# Designing a nanobody against a PadR family regulator

The target is a PadR N-terminal domain-containing transcription regulator from Lactobacillaceae.

Target sequence: MAIQMSSELLDGCVLAVLDQEDYYGYALTQRIQATISVSESTLYPVLRRLKNNQFVTTYDQPYQGRNRRYYQITAQGRDELTRIRQDWVIFQANIDALLKER

Starting nanobody, numbered sequentially along the chain: QVQLVESGGGLVQAGGTLKLSCAASGSISKFHMMAWYRQAPGKQRELVASIRSNGYIRYADSVKGRFTISKDNAENTLYLRMNSLKPEDTAVYYCKARLGPGPDGEPYWGQGTQVTVSS

Predicted starting complex, target first:
């Protein structure tokens, strides 16, 4: 049984990856799954929420005869990522204060 | 095929300034991303700064506030202005460009230019 991640932390993980590079959906899923254990069924609602909140946009680009839909972080998304990073620092410190052995 | 050629490296004293140039053989307005990387002896090549086609710029933490990346589409040239140079900045600096978005975009690399910062 693993510690569950909040939807806000998942938003931050996706935004952090997209802050580095634009990704199409499958590649983005693989990149996230290389670091944390999450399912595609968990990640697609995250992507939908981020797009609806205008933290990411999409565009289509051909690759080998097929269109790929790329996700791209927006300026609003970079602001949201900054906020999540700041909140994480505080959250991590509070959890460490309770979980650390004495 | 696009060729990238770096210039502007050299020997400089700590605290000094250099401006690197990366001349492309074709239009740079088509690149999704252009970047500067560096590699010191015995170390891995690392990102220094990048600029995306949408104007987003990233810097490595170690160079923030000291280095500035820019490009000139009319001259097909990418620049890196390096201020307040430190001995730790000594490395071969490489220009990188990618036509398509990652991770599948095939990159072009230059041959590199040496920057040496003496104490």
């Amino acid at each position: 049984m693993a510690i569950q991640m909040s939807s806000e932390l998942l938003d931050g993980c996706v935004l952090a990856v997209l802050d580095q590079e634009d990704y199409y959906g499958y590649a983005l899923t693989q990149r996230i799954q290389a670091t944390i254990s999450v399912s595609e069924s968990t990640l697609y609602p995250v992507l939908r929420r981020l797009k609806n909140n205008q933290f990411v946009t999409t565009y289509d680009q051909p690759y080998q005869g097929r269109n790929r839909r790329y996700y791209q972080i927006t300026a609003q998304g970079r602001d949201e990522l900054t906020r999540i990073r700041q909140d994480w620092v505080i959250f991590q410190a509070n959890i460490d204060a309770l979980l650390k052995e004495r | 095929q696009v060729q990238l050629v770096e210039s502007g490296g050299g020997l400089v004293q700590a605290g000094g300034t250099l401006k690197l140039s990366c001349a492309a053989s074709g239009s740079i307005s088509k690149f999704h991303m252009m970047a500067w990387y560096r590699q010191a002896p015995g170390k891995q090549r690392e990102l220094v700064a990048s600029i995306r086609s949408n104007g987003y710029i990233r810097y490595a933490d170690s160079v923030k506030g000291r280095f500035t990346i820019s490009k000139d589409n009319a001259e097909n040239t990418l620049y890196l202005r390096m201020n307040s140079l430190k001995p730790e900045d000594t490395a071969v600096y490489y220009c990188k460009a990618r036509l398509g978005p990652g991770p599948d975009g095939e990159p072009y690399w230059g041959q590199g230019t040496q920057v040496t910062v003496s104490s």

All structures and outcomes here are model predictions, and none has been checked by experiment.

## The target's Asp19–Asp22 stretch

What happens when the binder's Arg58 changes to Tyr? This CDR2 arginine lies against the target's Asp19 and Gln20 and forms a salt bridge with Asp19. The variant comes out far ahead in the prediction and becomes the parent sequence. Tyrosine keeps both neighbours and trades the salt bridge for a hydrogen bond to Gln20, which the binder's Leu47 now also touches. A broad ring with a polar tip seems to suit this spot better than a flexible charge.

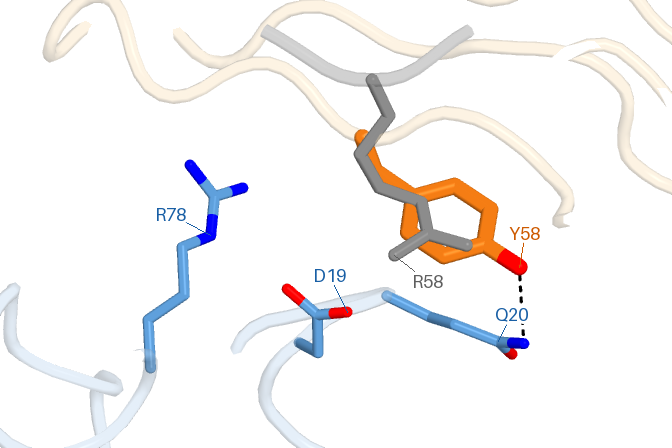
Arg58 to Tyr beside the target's Asp19, Gln20 and Arg78, with the old side chain gray, the new one orange and target residues blue. Here and below, any dashes link polar atoms that lie close in one sampled model; the text follows the consensus of the predictions, so the two can differ.

Does it matter which positive residue meets the target's Glu21? The binder's Arg98, in CDR3, pairs with that glutamate, and the replacement is Arg98 to Lys. It is predicted to be helpful and is carried forward. The salt bridge persists, so the contacts do not explain the gain.

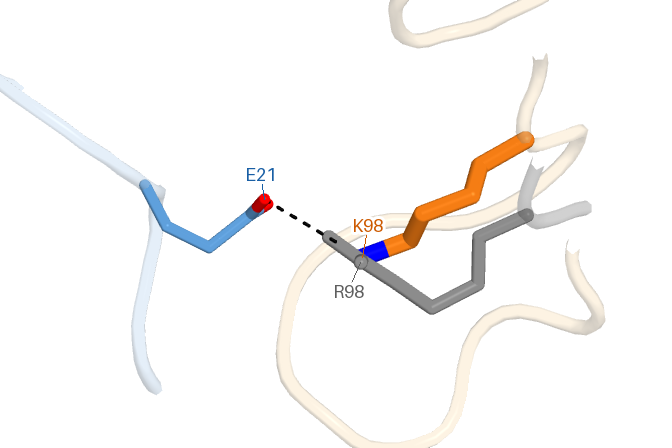
Arg98 to Lys beside the target's Glu21.

How does Gly102 to Phe fare? The backbone of this CDR3 glycine hydrogen-bonds to the target's Glu21 and to the backbone of Asp22. The variant is predicted to bind far worse, and the parent stays. No reliable binding arrangement emerges, perhaps because such a close backbone approach leaves no space for a side chain.

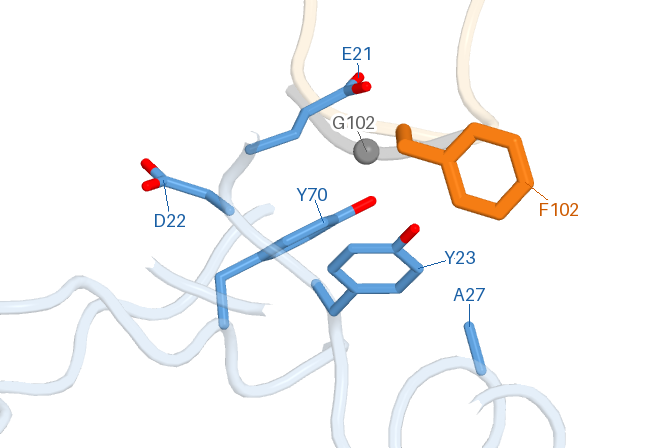
Gly102 to Phe near the target's Glu21, Asp22 and Tyr23.

What about Leu99 to Arg together with Gly105 to Ala? Neither CDR3 residue touches the target consistently. The pair comes out ahead in the prediction, and both replacements join the parent sequence. The new residues also make no lasting contact. Elsewhere, the binder's Arg52 settles against the target's Glu21, while Gly102 loses its bond to Glu21 and Pro103 leaves the target's Ala27. The effect may be indirect, through loop shape, and neither replacement can be credited alone.

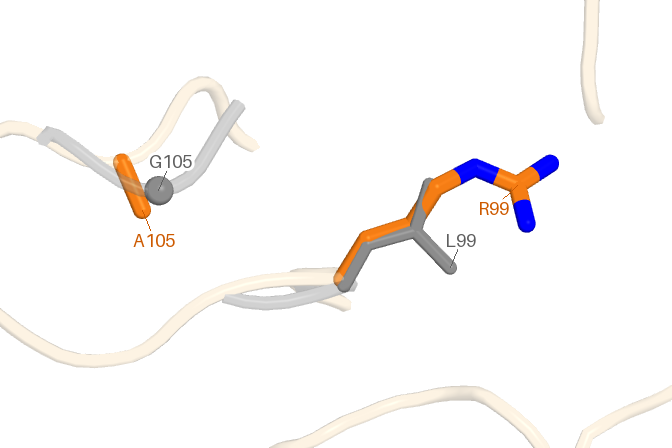
Leu99 to Arg and Gly105 to Ala, with no target residue near enough to draw.

What follows from Arg52 to Leu? This CDR2 arginine hydrogen-bonds to the backbone of the target's Leu18 and Asp19, rests on Glu21 and pairs with Asp22. The replacement is predicted to be very harmful and is dropped. The model cannot place the binder with confidence, probably because leucine offers neither the charge nor the hydrogen-bond donors this acidic patch calls for.

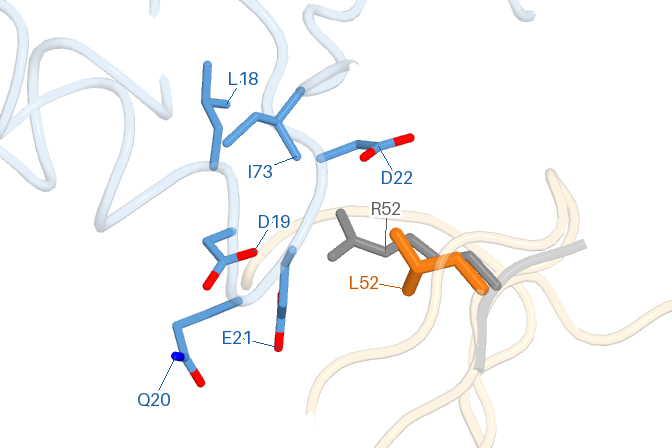
Arg52 to Leu beside the target's stretch from Leu18 to Asp22.

And Tyr58 to Leu? The tyrosine covers the target's Asp19 and Gln20 and hydrogen-bonds to the latter. This variant falls far behind the parent in the prediction. Leucine only grazes those residues, and the binder's Leu47 and Tyr56 lose their packing on Gln20 and Asp19, respectively. A short, nonpolar side chain apparently cannot span the gap.

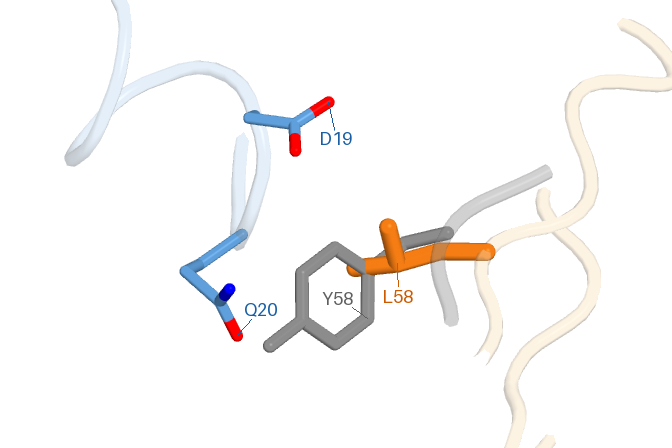
Tyr58 to Leu beside the target's Asp19 and Gln20.

What do Gly102 to Met and Pro103 to Gly do together? The glycine shares a backbone hydrogen bond with the target's Asp22, and the proline sits against Tyr23. Predicted binding is much worse, with no dependable structure for the complex. Crowding at 102, a looser loop without proline, or both could be responsible.

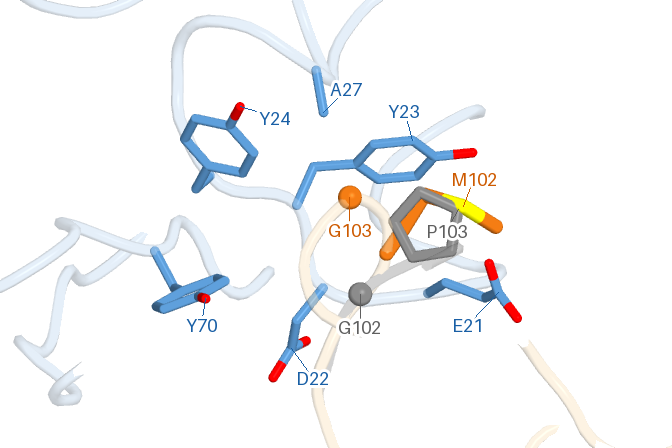
Gly102 to Met and Pro103 to Gly near the target's Asp22, Tyr23 and Tyr24.

## The faces around the target's Arg78 and Tyr23

What does Ile57 to Tyr bring? This CDR2 isoleucine only brushes the target's Arg78. The replacement is predicted to be very harmful and is not kept. The backbone of Tyr57 bonds to Arg78, but hydrogen bonds from the binder's His32 to Asp22 and Tyr56 to Asp19 disappear, as does the packing of Arg52 on Glu21. The larger residue may shift the binder away from its central contacts.

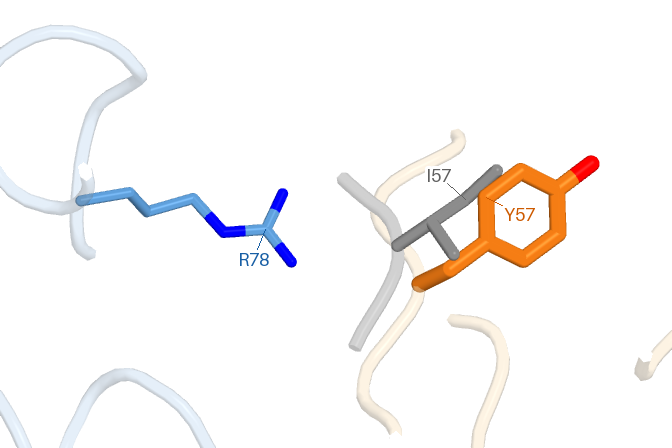
Ile57 to Tyr beside the target's Arg78.

How do Tyr56 to His and Pro101 to Tyr combine? In CDR2, Tyr56 hydrogen-bonds to the target's Asp19 and Arg78 and packs against both and Ile73. In CDR3, Pro101 lies on the target's Tyr59, Gln61 and Tyr70. The variant is predicted to bind far worse and has no convincing docked position. Two separate patches change at once, so their shares of the loss are unknown.

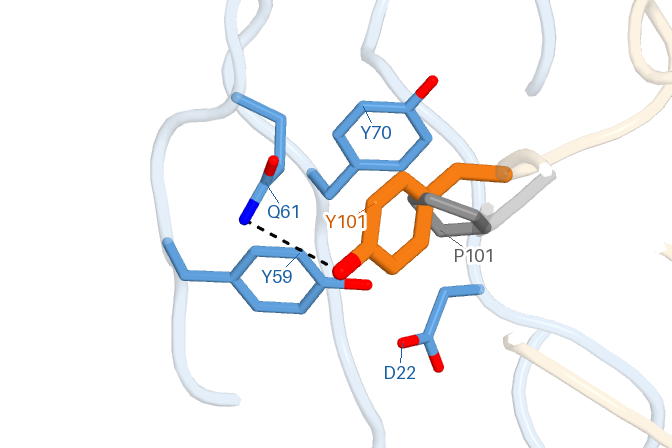
Pro101 to Tyr near the target's Tyr59, Gln61 and Tyr70.

What comes of Ser50 to Asn with Pro103 to Phe? The CDR2 serine hardly reaches the target's Gln20, while the proline contacts Tyr23. The prediction puts this pair far behind the parent. Asn50 bonds to the Gln20 backbone and Phe103 touches Tyr23 and Ala27, yet the binder's His32 loses its bond to Asp22 and Arg52 its packing on Glu21. The added contacts seem not to repay that disturbance, whichever replacement causes it.

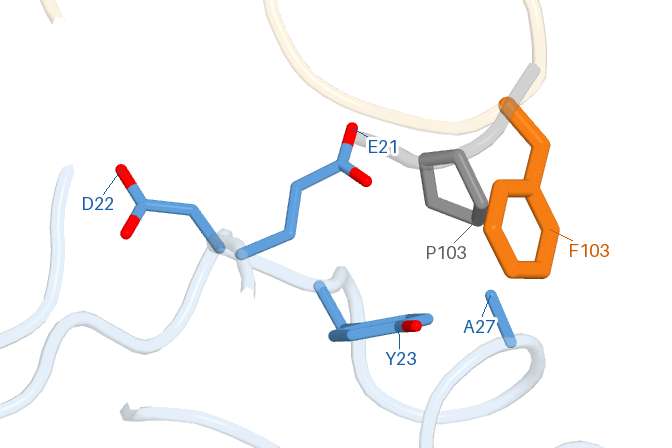
Pro103 to Phe near the target's Asp22, Tyr23 and Ala27.

How does Gly102 to Phe behave now that the parent carries Arg99 and Ala105? Here the glycine bonds only to the backbone of the target's Asp22. The replacement is again predicted to be very harmful. The binder finds no trustworthy placement, suggesting that the altered loop still has no room for the ring.

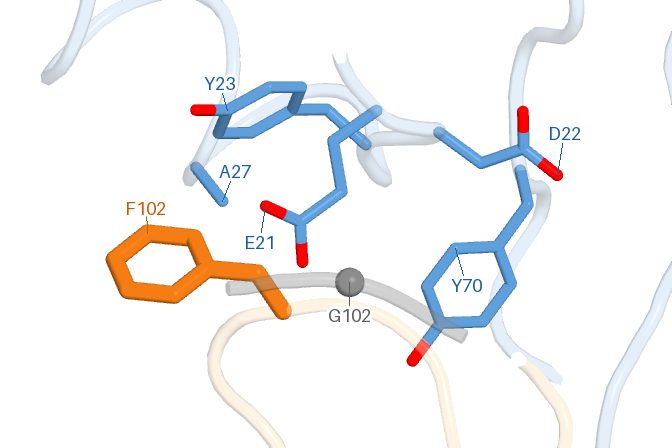
Gly102 to Phe near the target's Glu21, Asp22 and Tyr23.

What is the effect of Tyr56 to Lys? The tyrosine links the target's Asp19 and Arg78 and leans on Ile73. The variant comes out far behind in the prediction, and its binding position is uncertain. Lysine could in principle pair with Asp19, but it lacks the flat packing surface and would bring a positive charge near Arg78.

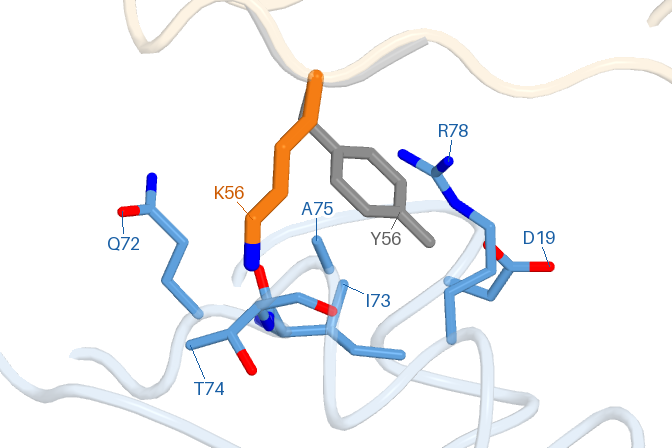
Tyr56 to Lys, overlaid on the parent's pose, near the target's Asp19, Ile73 and Arg78.

And another aromatic residue, with Tyr56 to Trp? The same bonds to the target's Asp19 and Arg78 are involved. This variant is also predicted to bind much worse, so tyrosine stays. Tryptophan packs on the target's Thr74, Ala75 and Arg78 without either hydrogen bond, and the binder's His32 and Asn54 lose their bonds to Asp22 and Gln72. The site appears to need tyrosine's particular size and hydroxyl group.

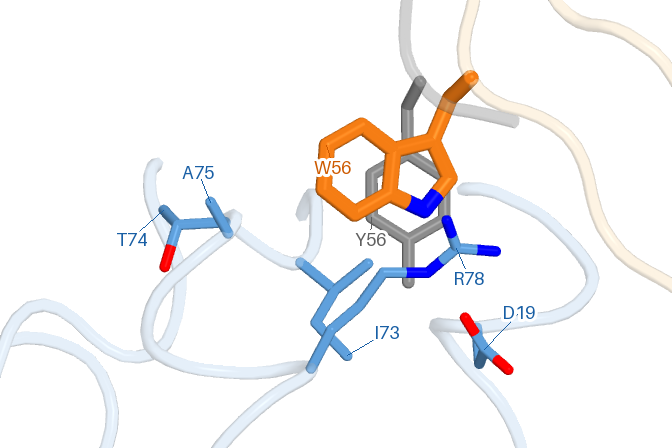
Tyr56 to Trp near the target's Asp19, Thr74, Ala75 and Arg78.

What does Pro103 to Arg do on its own? The proline rests on the target's Tyr23. Its replacement is predicted to be very harmful, leaving no well-defined complex. Every variant lacking this proline does poorly, which suggests that its rigid ring helps shape the CDR3 turn.

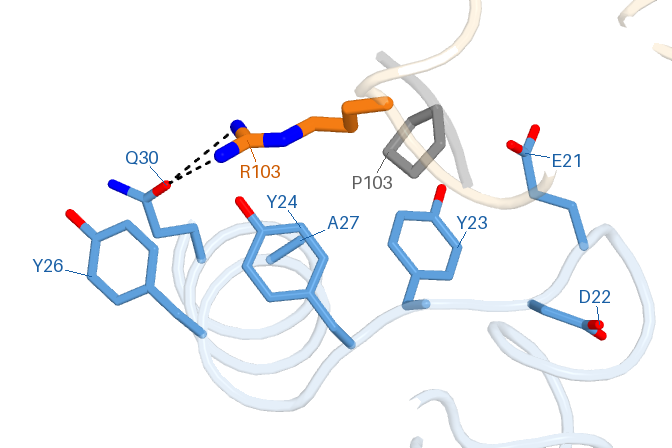
Pro103 to Arg near the target's Tyr23, Tyr24 and Ala27.

## The acidic stretch and neighbouring Gln72

How does Tyr58 to Ile fare alongside Gly102 to Asp? The tyrosine contacts the target's Asp19 and Gln20, and the glycine bonds to the Asp22 backbone. The pair lands far behind in the prediction, with no credible binding geometry. Isoleucine probably lacks reach, as leucine does, and aspartate adds bulk and negative charge beside an acidic loop. Either could account for the loss.

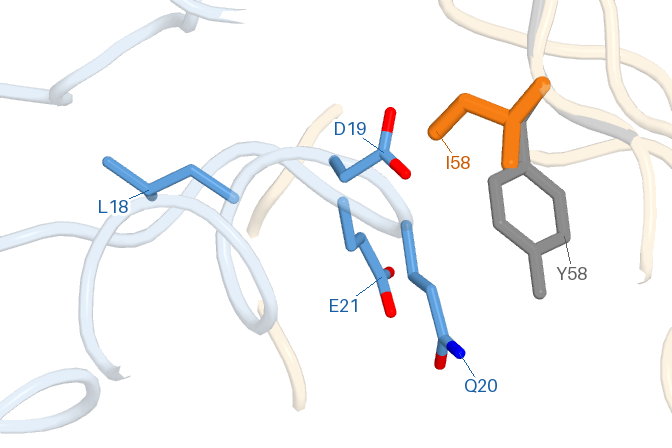
Tyr58 to Ile, overlaid on the parent's pose, near the target's Asp19 and Gln20.

What about Arg52 to His with Asn54 to Gly? The arginine engages the target's Leu18, Asp19, Glu21 and Asp22, while the CDR2 asparagine hydrogen-bonds to Gln72. The variant is predicted to bind far worse and is set aside. The model settles on no firm arrangement. Histidine is shorter and mostly uncharged, so it probably cannot do arginine's job, although the loss of Asn54 may contribute too.

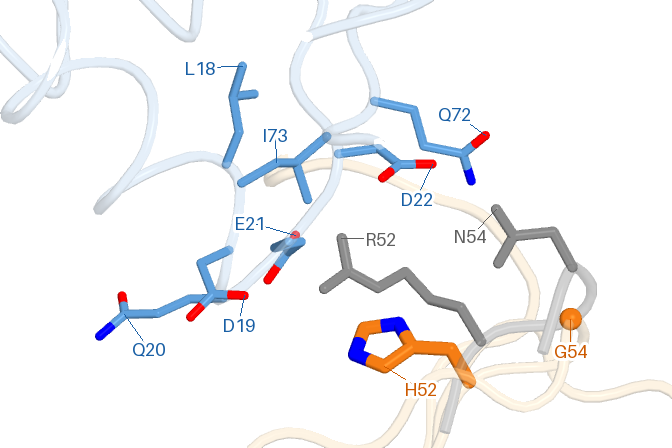
Arg52 to His and Asn54 to Gly near the target's Asp19, Asp22 and Gln72.

## The whole interface

The best design carries Arg58 to Tyr, Arg98 to Lys, Leu99 to Arg and Gly105 to Ala. It is predicted to bind far better than the starting nanobody, with moderate confidence in the modelled interface.

Final sequence: QVQLVESGGGLVQAGGTLKLSCAASGSISKFHMMAWYRQAPGKQRELVASIRSNGYIYYADSVKGRFTISKDNAENTLYLRMNSLKPEDTAVYYCKAKRGPGPDAEPYWGQGTQVTVSS

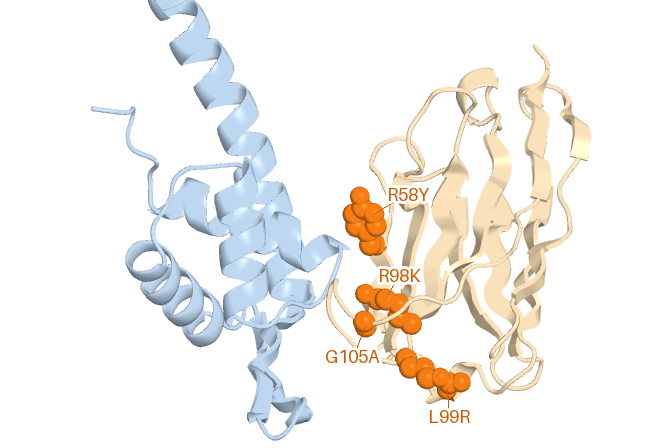
The final complex, with the target pale blue, the binder pale orange and side chains that differ from the start shown as orange spheres.

What does this target want from a binder? The predictions favor positive and hydrogen-bonding groups around its acidic stretch: the binder's Arg52 and His32 at Asp22, and Lys98 at Glu21. They favor tyrosine at binder position 56, bridging the target's Asp19 and Arg78, and at 58, covering Asp19 and Gln20. In CDR3, they favor Gly102 close to the Asp22 backbone and Pro103 against Tyr23. The binder's Asn54, Pro101 and Asp104 add contacts with the target's Gln72, Tyr70 and Arg68, respectively, though none is varied alone.

The predictions argue against side chains at binder position 102, losing the proline at 103, shorter uncharged residues at 52 or 58, lysine or tryptophan at 56, and a bulky ring at 57. New contacts at the edges tend not to pay when they unsettle those at the target's Asp19 to Asp22.